The target is the UPF0122 protein CLOSPI_00943, from the Terrabacteria group, and the sequence used may represent a single domain. Its binding site is largely helical: nonpolar surface from Y33, L40, F55 and L58 lies alongside polar and charged residues, among them S41, R51, N52 and K59.

Target sequence: MESSLEKKQRVNLLMDCYGDLLTEKQQMYLDYYYHDDYSLSEIAEILDVSRNAVFDNLKKAVHLLENYEEKLQLMKKHQERLDLIKRIEDDMSLEHKEIVEYLEMLRKI

Starting design, a 92-residue minibinder: SKKLTEKQLRALEKAFDFGEFPLTIEFIIESEDEDDGDAGFSSEEIEDTLRKYVNKAKNAGISPDIIRLFFRQVLGEDRPKLLALVDKFADQ

The two are predicted to dock like this:
Amino acid sequence: MESSLEKKQRVNLLMDCYGDLLTEKQQMYLDYYYHDDYSLSEIAEILDVSRNAVFDNLKKAVHLLENYEEKLQLMKKHQERLDLIKRIEDDMSLEHKEIVEYLEMLRKI
Amino acid sequence: SKKLTEKQLRALEKAFDFGEFPLTIEFIIESEDEDDGDAGFSSEEIEDTLRKYVNKAKNAGISPDIIRLFFRQVLGEDRPKLLALVDKFADQ
């Protein structure tokens, strides 16, 4: 069974890209659940609110992050750049022509 | 027992909004555990939510056996009512 931390990795990456566009309250909810791995019930106790309120605030905050990524794709493009850089770093047999082609692909991301 | 491959997991990630999915699953589980229905999903809401996820996986081409294996992992083996719903919808 995969850990809950691995399942939450996407939202943490989205927060790296878009977290500053969210309200402080939204960032706090996301930090508790996705970064610090508190349960919904624990967050509800900490903040003295209902579990429904915690769920609704988290759902709205995640929806905003996903909507930003749908429109801007900053996370996807960052991963594409890292993947190409890793290919260049890992392939000791790359010829000059191949390196130029990869650099051209990076320019277009 | 059989384990999900990385290809199968990526297909499920694409079929589900994995940012929101673990949150929704935890809420379903807490709603079943808490005997205070006003604070969570009703039985009908739980059923509708699981149906939607199973249908999304089926529409993405994921086999019923893989769907059952996945939901056993995320819901836990000690959830017979929830797993029965998944089995029902996977077979429809």
């Amino acid at each position: 069974m995969e850990s809950s931390l691995e399942k939450k990795q996407r939202v943490n990456l989205l927060m790296d890209c878009y977290g500053d566009l969210l309200t402080e309250k939204q960032q706090m909810y996301l930090d508790y659940y996705y970064h610090d791995d508190y349960s919904l019930s624990e967050i509800a106790e900490i903040l003295d609110v209902s579990r429904n309120a915690v769920f609704d605030n988290l759902k709205k905050a995640v929806h905003l992050l996903e909507n930003y990524e749908e429109k801007l794709q900053l996370m996807k493009k960052h991963q594409e750049r890292l993947d190409l850089i890793k290919r260049i770093e890992d392939d000791m047999s790359l010829e000059h022509k191949e390196i130029v082609e990869y650099l051209e692909m990076l320019r277009k991301i | 027992s059989k384990k999900l491959t990385e290809k199968q997991l990526r297909a499920l990630e694409k079929a589900f909004d994995f940012g929101e999915f673990p949150l929704t699953i935890e809420f379903i589980i807490e709603s079943e555990d808490e005997d205070d229905g006003d604070a969570g999903f009703s039985s009908e809401e739980i059923e509708d939510t699981l149906r939607k996820y199973v249908n999304k996986a089926k529409n993405a081409g994921i086999s019923p056996d893989i769907i059952r294996l996945f939901f056993r992992q995320v819901l836990g083996e000690d959830r017979p009512k929830l797993l029965a719903l998944v089995d029902k919808f996977a077979d429809q």

The binder meets this site mainly through its second helix and the loop that follows. All structures and effects described here are computed by a model, and none is confirmed by experiment.

The first variant, V74R, leaves predicted affinity about the same. The binder's V74, in its fourth helix, only grazes target M1 and K7. Arginine forms a salt bridge with target E2, but binder E26 loses contact with target L40, and the starting design is retained.

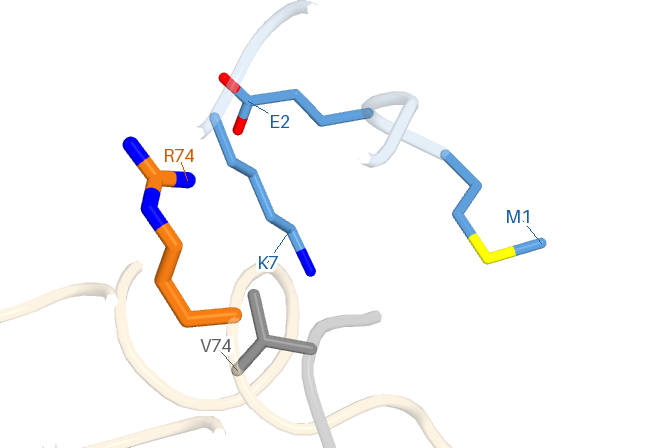
V74R near target M1, E2 and K7, with the old side chain in gray, the new one in orange and target residues in blue. Throughout, dashed lines are the polar contacts of just the one model drawn; the text follows the consensus of the predictions, so the two can differ.

With L23N, predicted affinity falls sharply. The binder's L23, in the second helix, rests against target Y33, L40, F55, L58 and K59. Asparagine is shorter and polar, probably a poor match for this mostly nonpolar patch, and the model cannot place the variant reliably.

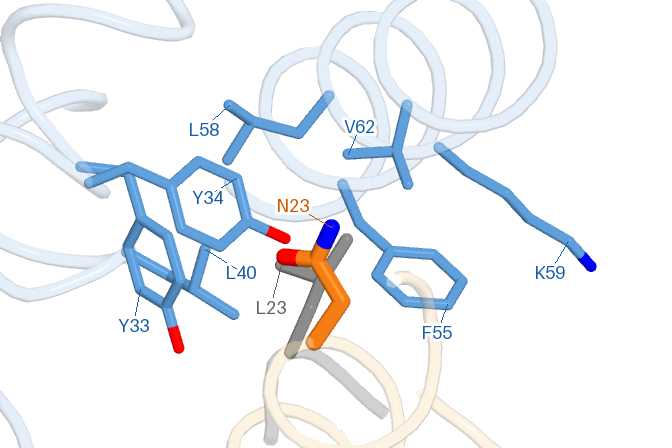
L23N laid onto the earlier design's pose, with target Y33, L40, F55 and L58.

D38E makes little difference to predicted affinity and is not kept. The binder's loop residue D38 has a backbone hydrogen bond to target N52, whereas the longer glutamate only brushes target R51.

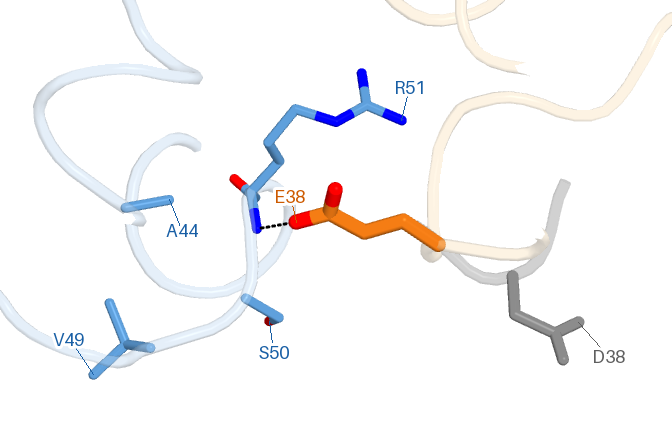
D38E near target S50 and R51, with the old binder laid onto the new pose.

Together, L23W and F27Q are predicted to destabilize the complex severely. Binder F27, one turn beyond L23, lies against target L40, R51, N52 and F55. No dependable pose emerges. Tryptophan may be too bulky and glutamine too polar, but their effects cannot be separated.

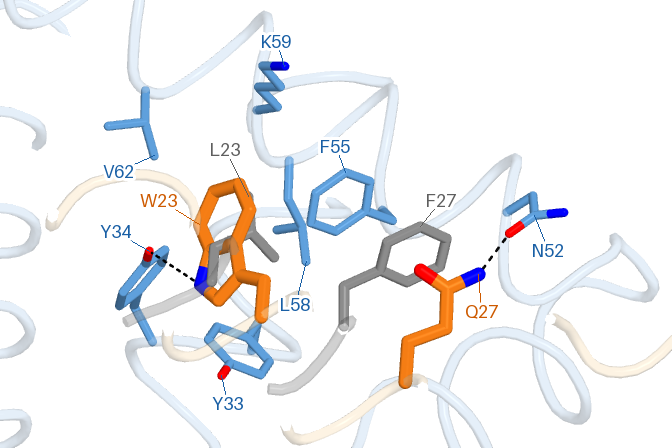
L23W and F27Q, with target Y33, N52, F55 and L58.

Predicted affinity is far lower for L23A. Again the binder has no convincing placement. Alanine is nonpolar but cannot reach as far as leucine, which suggests that the patch around target F55 needs to be filled.

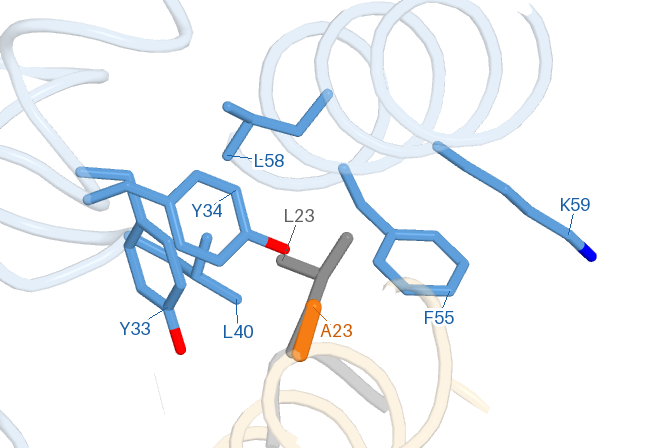
L23A laid onto the earlier design's pose, with target Y33, L40, F55 and L58.

The pair P22E and A39D raises predicted affinity. Binder position 22, in the second helix, contacts target K7 before and after. In the loop, A39 makes only glancing contact with target R51 and N52, whereas aspartate sits against S50 and R51, forms a salt bridge with R51, and hydrogen bonds to N52 and to the backbone of both R51 and N52. Binder G40 also gains a backbone hydrogen bond to N52. This network is a plausible cause, though the pair alone cannot establish it. Both mutations enter the best design so far.

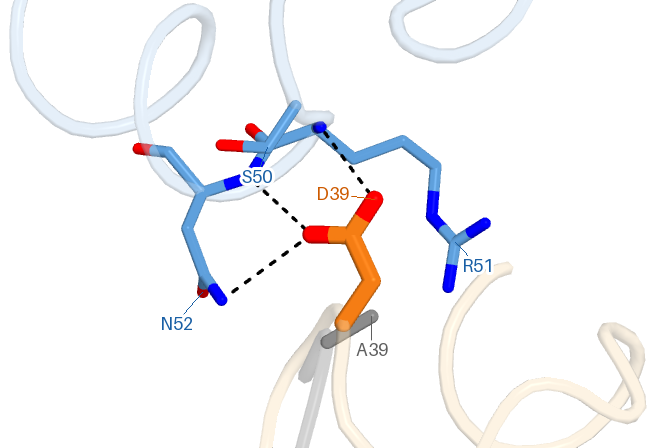
A39D with target S50, R51 and N52.

F41Y leaves predicted affinity essentially unchanged. Either ring at this binder loop position lies against target F55, and the added hydroxyl finds no partner on the target. Phenylalanine stays.

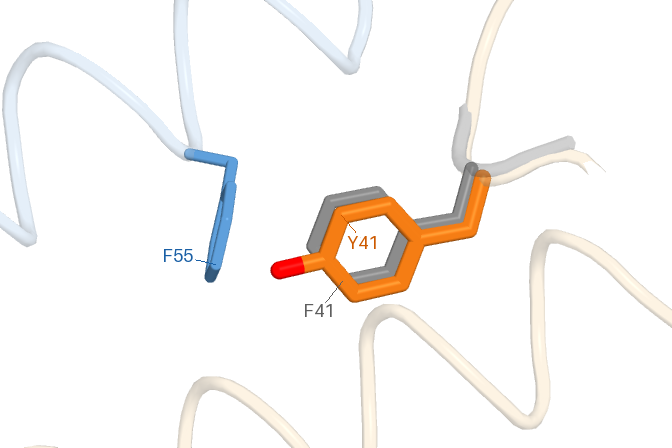
F41Y beside target F55.

Predicted affinity falls with D39G. Of the contacts made by binder D39, glycine keeps only a backbone hydrogen bond to target R51. Binder E34 gains a salt bridge with R51, apparently without making up the loss. Since only position 39 changes, this supports a contribution from the aspartate itself.

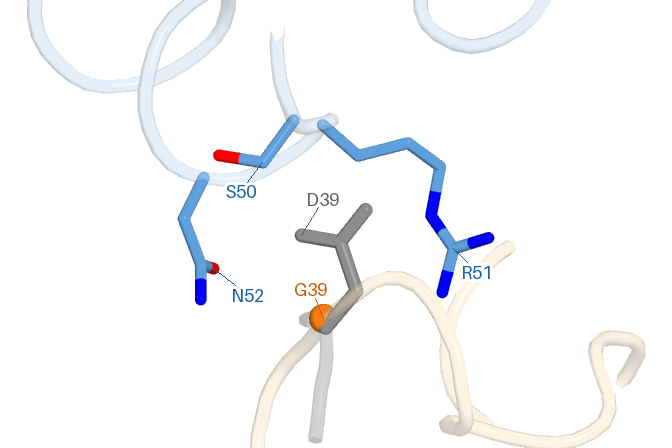
D39G with target S50, R51 and N52.

E13Y is predicted to stabilize the complex. In the binder's first helix, E13 lies against target K7, while the tyrosine holds no consistent contact with the target, so the contacts do not explain the gain. Y13 joins E22 and D39 in the best design so far.

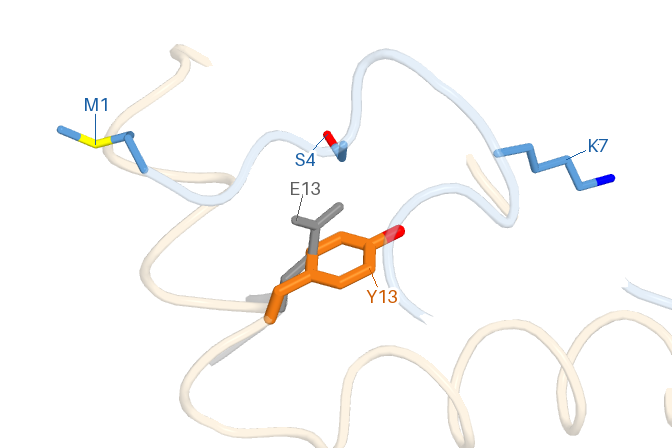
E13Y near target M1, S4 and K7.

For L23I, predicted affinity holds roughly steady. Isoleucine retains target Y33, F55 and L58 and exchanges L40 and K59 for Y34 and V62. Binder F18 and E30 also gain packing against target K7 and S41, respectively. A nonpolar side chain of leucine's size seems to serve equally well, and L23 remains.

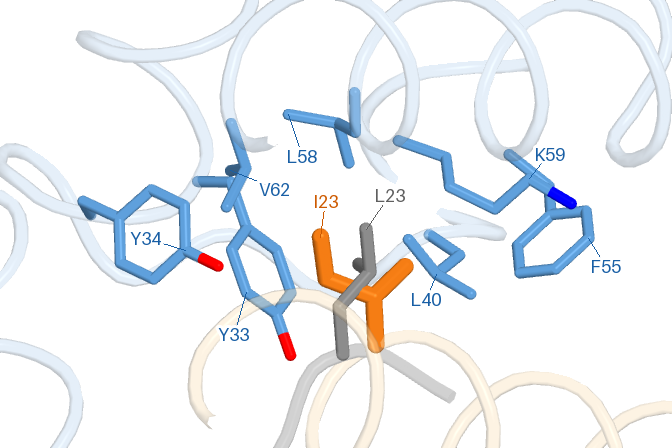
L23I among target Y33, Y34, F55, L58 and V62.

D39Q lowers predicted affinity. Glutamine still touches target S50 and hydrogen bonds to the backbone of R51, and its own backbone bonds to that of N52, but the salt bridge with R51 is gone. As with glycine, losing the negative charge is a likely reason.

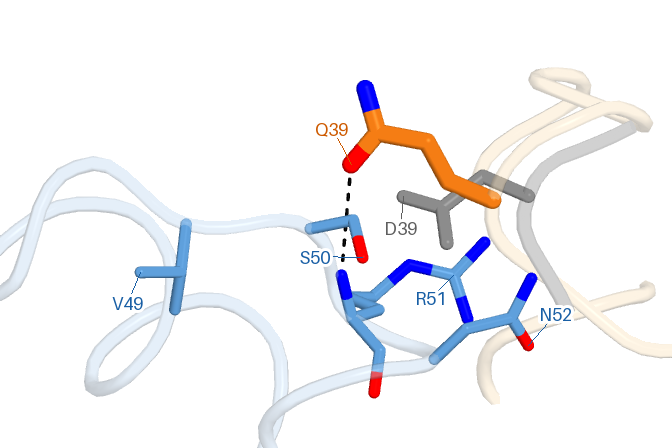
D39Q with target S50, R51 and N52.

Combining T24F with D39K makes predicted affinity fall steeply. Binder T24, in the second helix, only skims target F55, and the variant yields no reliable pose. Lysine would put a positive charge beside target R51, and phenylalanine might crowd F55, but neither can be blamed alone.

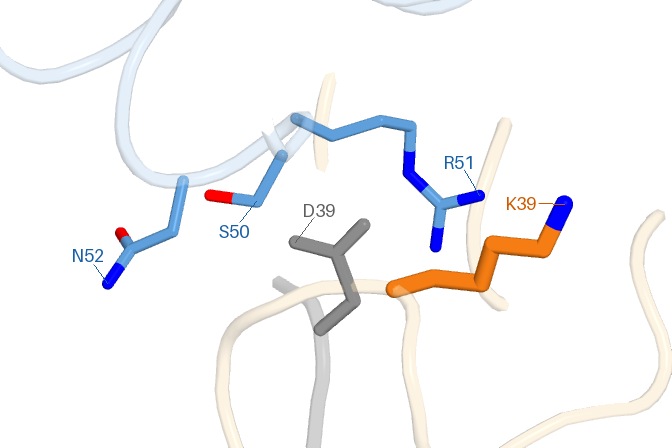
D39K with target S50, R51 and N52.

L23Q is predicted to destabilize the complex greatly. Glutamine keeps contact with target Y33 and F55 and adds a hydrogen bond to Y34, but loses L40, L58 and K59. One polar bond appears to be poor compensation for the lost nonpolar packing.

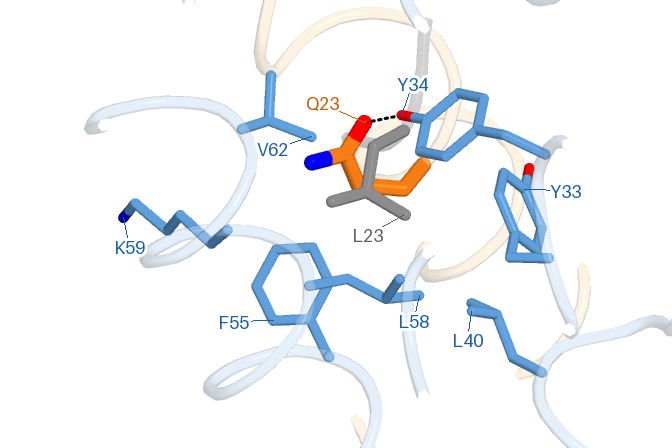
L23Q among target Y33, Y34, L40, F55 and L58.

With E30Y, predicted affinity is much lower. Binder E30, in the second helix, lies against target L40 and hydrogen bonds to both the side chain and backbone of S41. Tyrosine keeps only the L40 contact. Elsewhere, binder L23 loses target L40 and binder G19 gains a backbone hydrogen bond to target E66. The ring probably cannot replace a carboxylate that accepts two hydrogen bonds from S41.

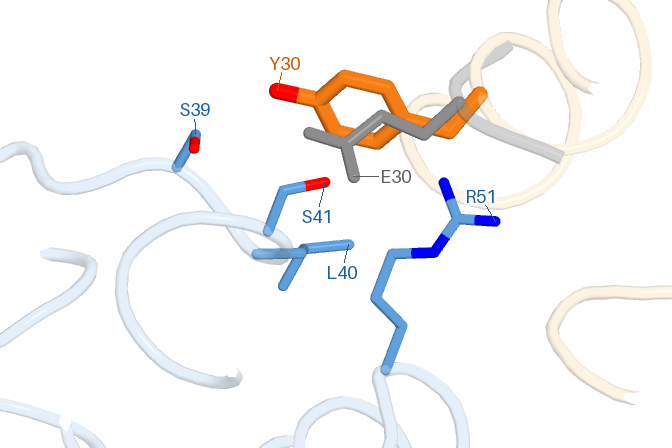
E30Y with target L40, S41 and R51.

F27I combined with D38E brings a large fall in predicted affinity. Isoleucine keeps target L40, N52 and F55 but loses R51, while E38 gives up the bond to N52 and makes no lasting contact. Among other shifts, binder L23 loses target L40. Because D38E alone had little effect, the missing aromatic ring is the likelier cause, although that earlier test preceded the introduction of D39.

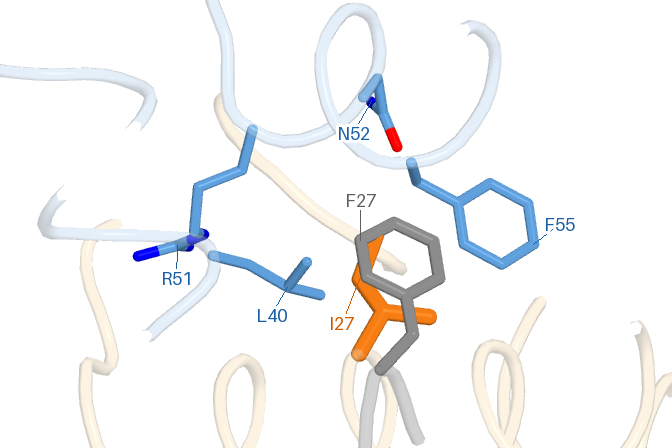
F27I with target L40, R51, N52 and F55.

L9S has no appreciable effect on predicted affinity. Binder L9, in the first helix, has no persistent target contact. Serine touches target L5, but this seems to add little, and it is not carried forward.

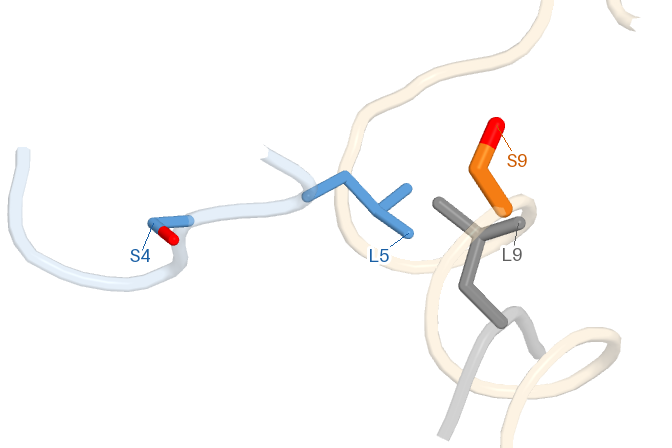
L9S near target S4 and L5.

Predicted affinity rises with D17R. Binder D17, in the loop before the second helix, holds a negative charge close to target E66. Arginine instead lies along E66, forms a salt bridge with E70 and hydrogen bonds to H63 and N67. Binder F18 gains contact with target L5, and binder G19 a backbone hydrogen bond to E66, while binder E20 loses its salt bridge with target K59 and binder L23 its contact with target L40. Replacing repulsion with attraction probably outweighs these losses, and the mutation is kept.

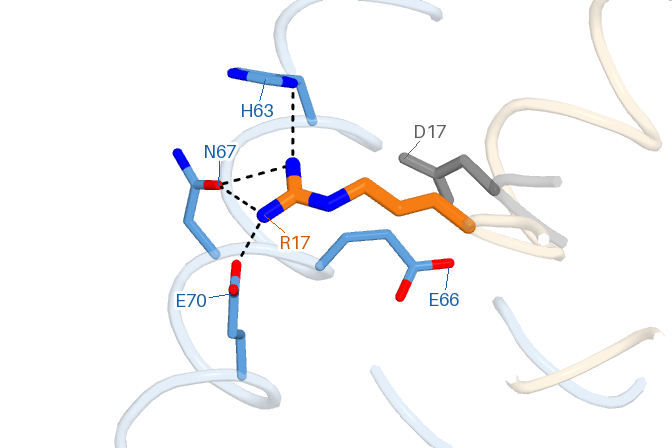
D17R with target H63, E66, N67 and E70.

The best design overall therefore carries E13Y, D17R, P22E and A39D. Its predicted affinity is far higher than that of the starting design, and its interface is modelled with confidence. In this complex, binder Y13 touches target S4 and hydrogen bonds to its backbone, and binder E22 hydrogen bonds to the backbone of target K8.

Final sequence: SKKLTEKQLRALYKAFRFGEFELTIEFIIESEDEDDGDDGFSSEEIEDTLRKYVNKAKNAGISPDIIRLFFRQVLGEDRPKLLALVDKFADQ

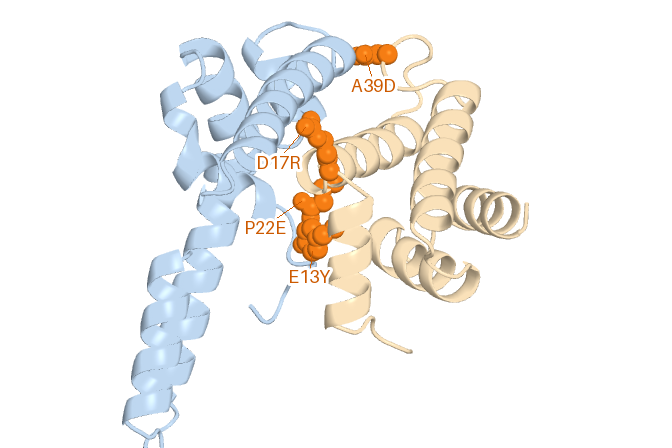
The whole final complex, with the target in pale blue, the binder in pale orange and the side chains that differ from the start as orange spheres.

For this target, the predictions favor a nonpolar core flanked by well-matched charges. Binder position 23 needs a medium-sized aliphatic side chain, leucine or isoleucine, against target Y33, F55 and L58; alanine and polar amides are strongly disfavored. Phenylalanine appears preferable at binder position 27, although it was replaced only in double mutants, and either phenylalanine or tyrosine suits position 41 beside target F55.

Around that core, the predictions favor glutamate at binder position 30 to engage target S41, aspartate at 39 for target R51 and N52, and arginine at 17 facing target E66 and E70. Tyrosine is favored at binder position 13, for reasons that remain unclear, whereas new contacts from positions 9 and 74 bring no predicted gain. The changes to avoid are those that shrink the core or make it polar, remove the carboxylates at binder positions 30 and 39, or set an acidic side chain beside target E66.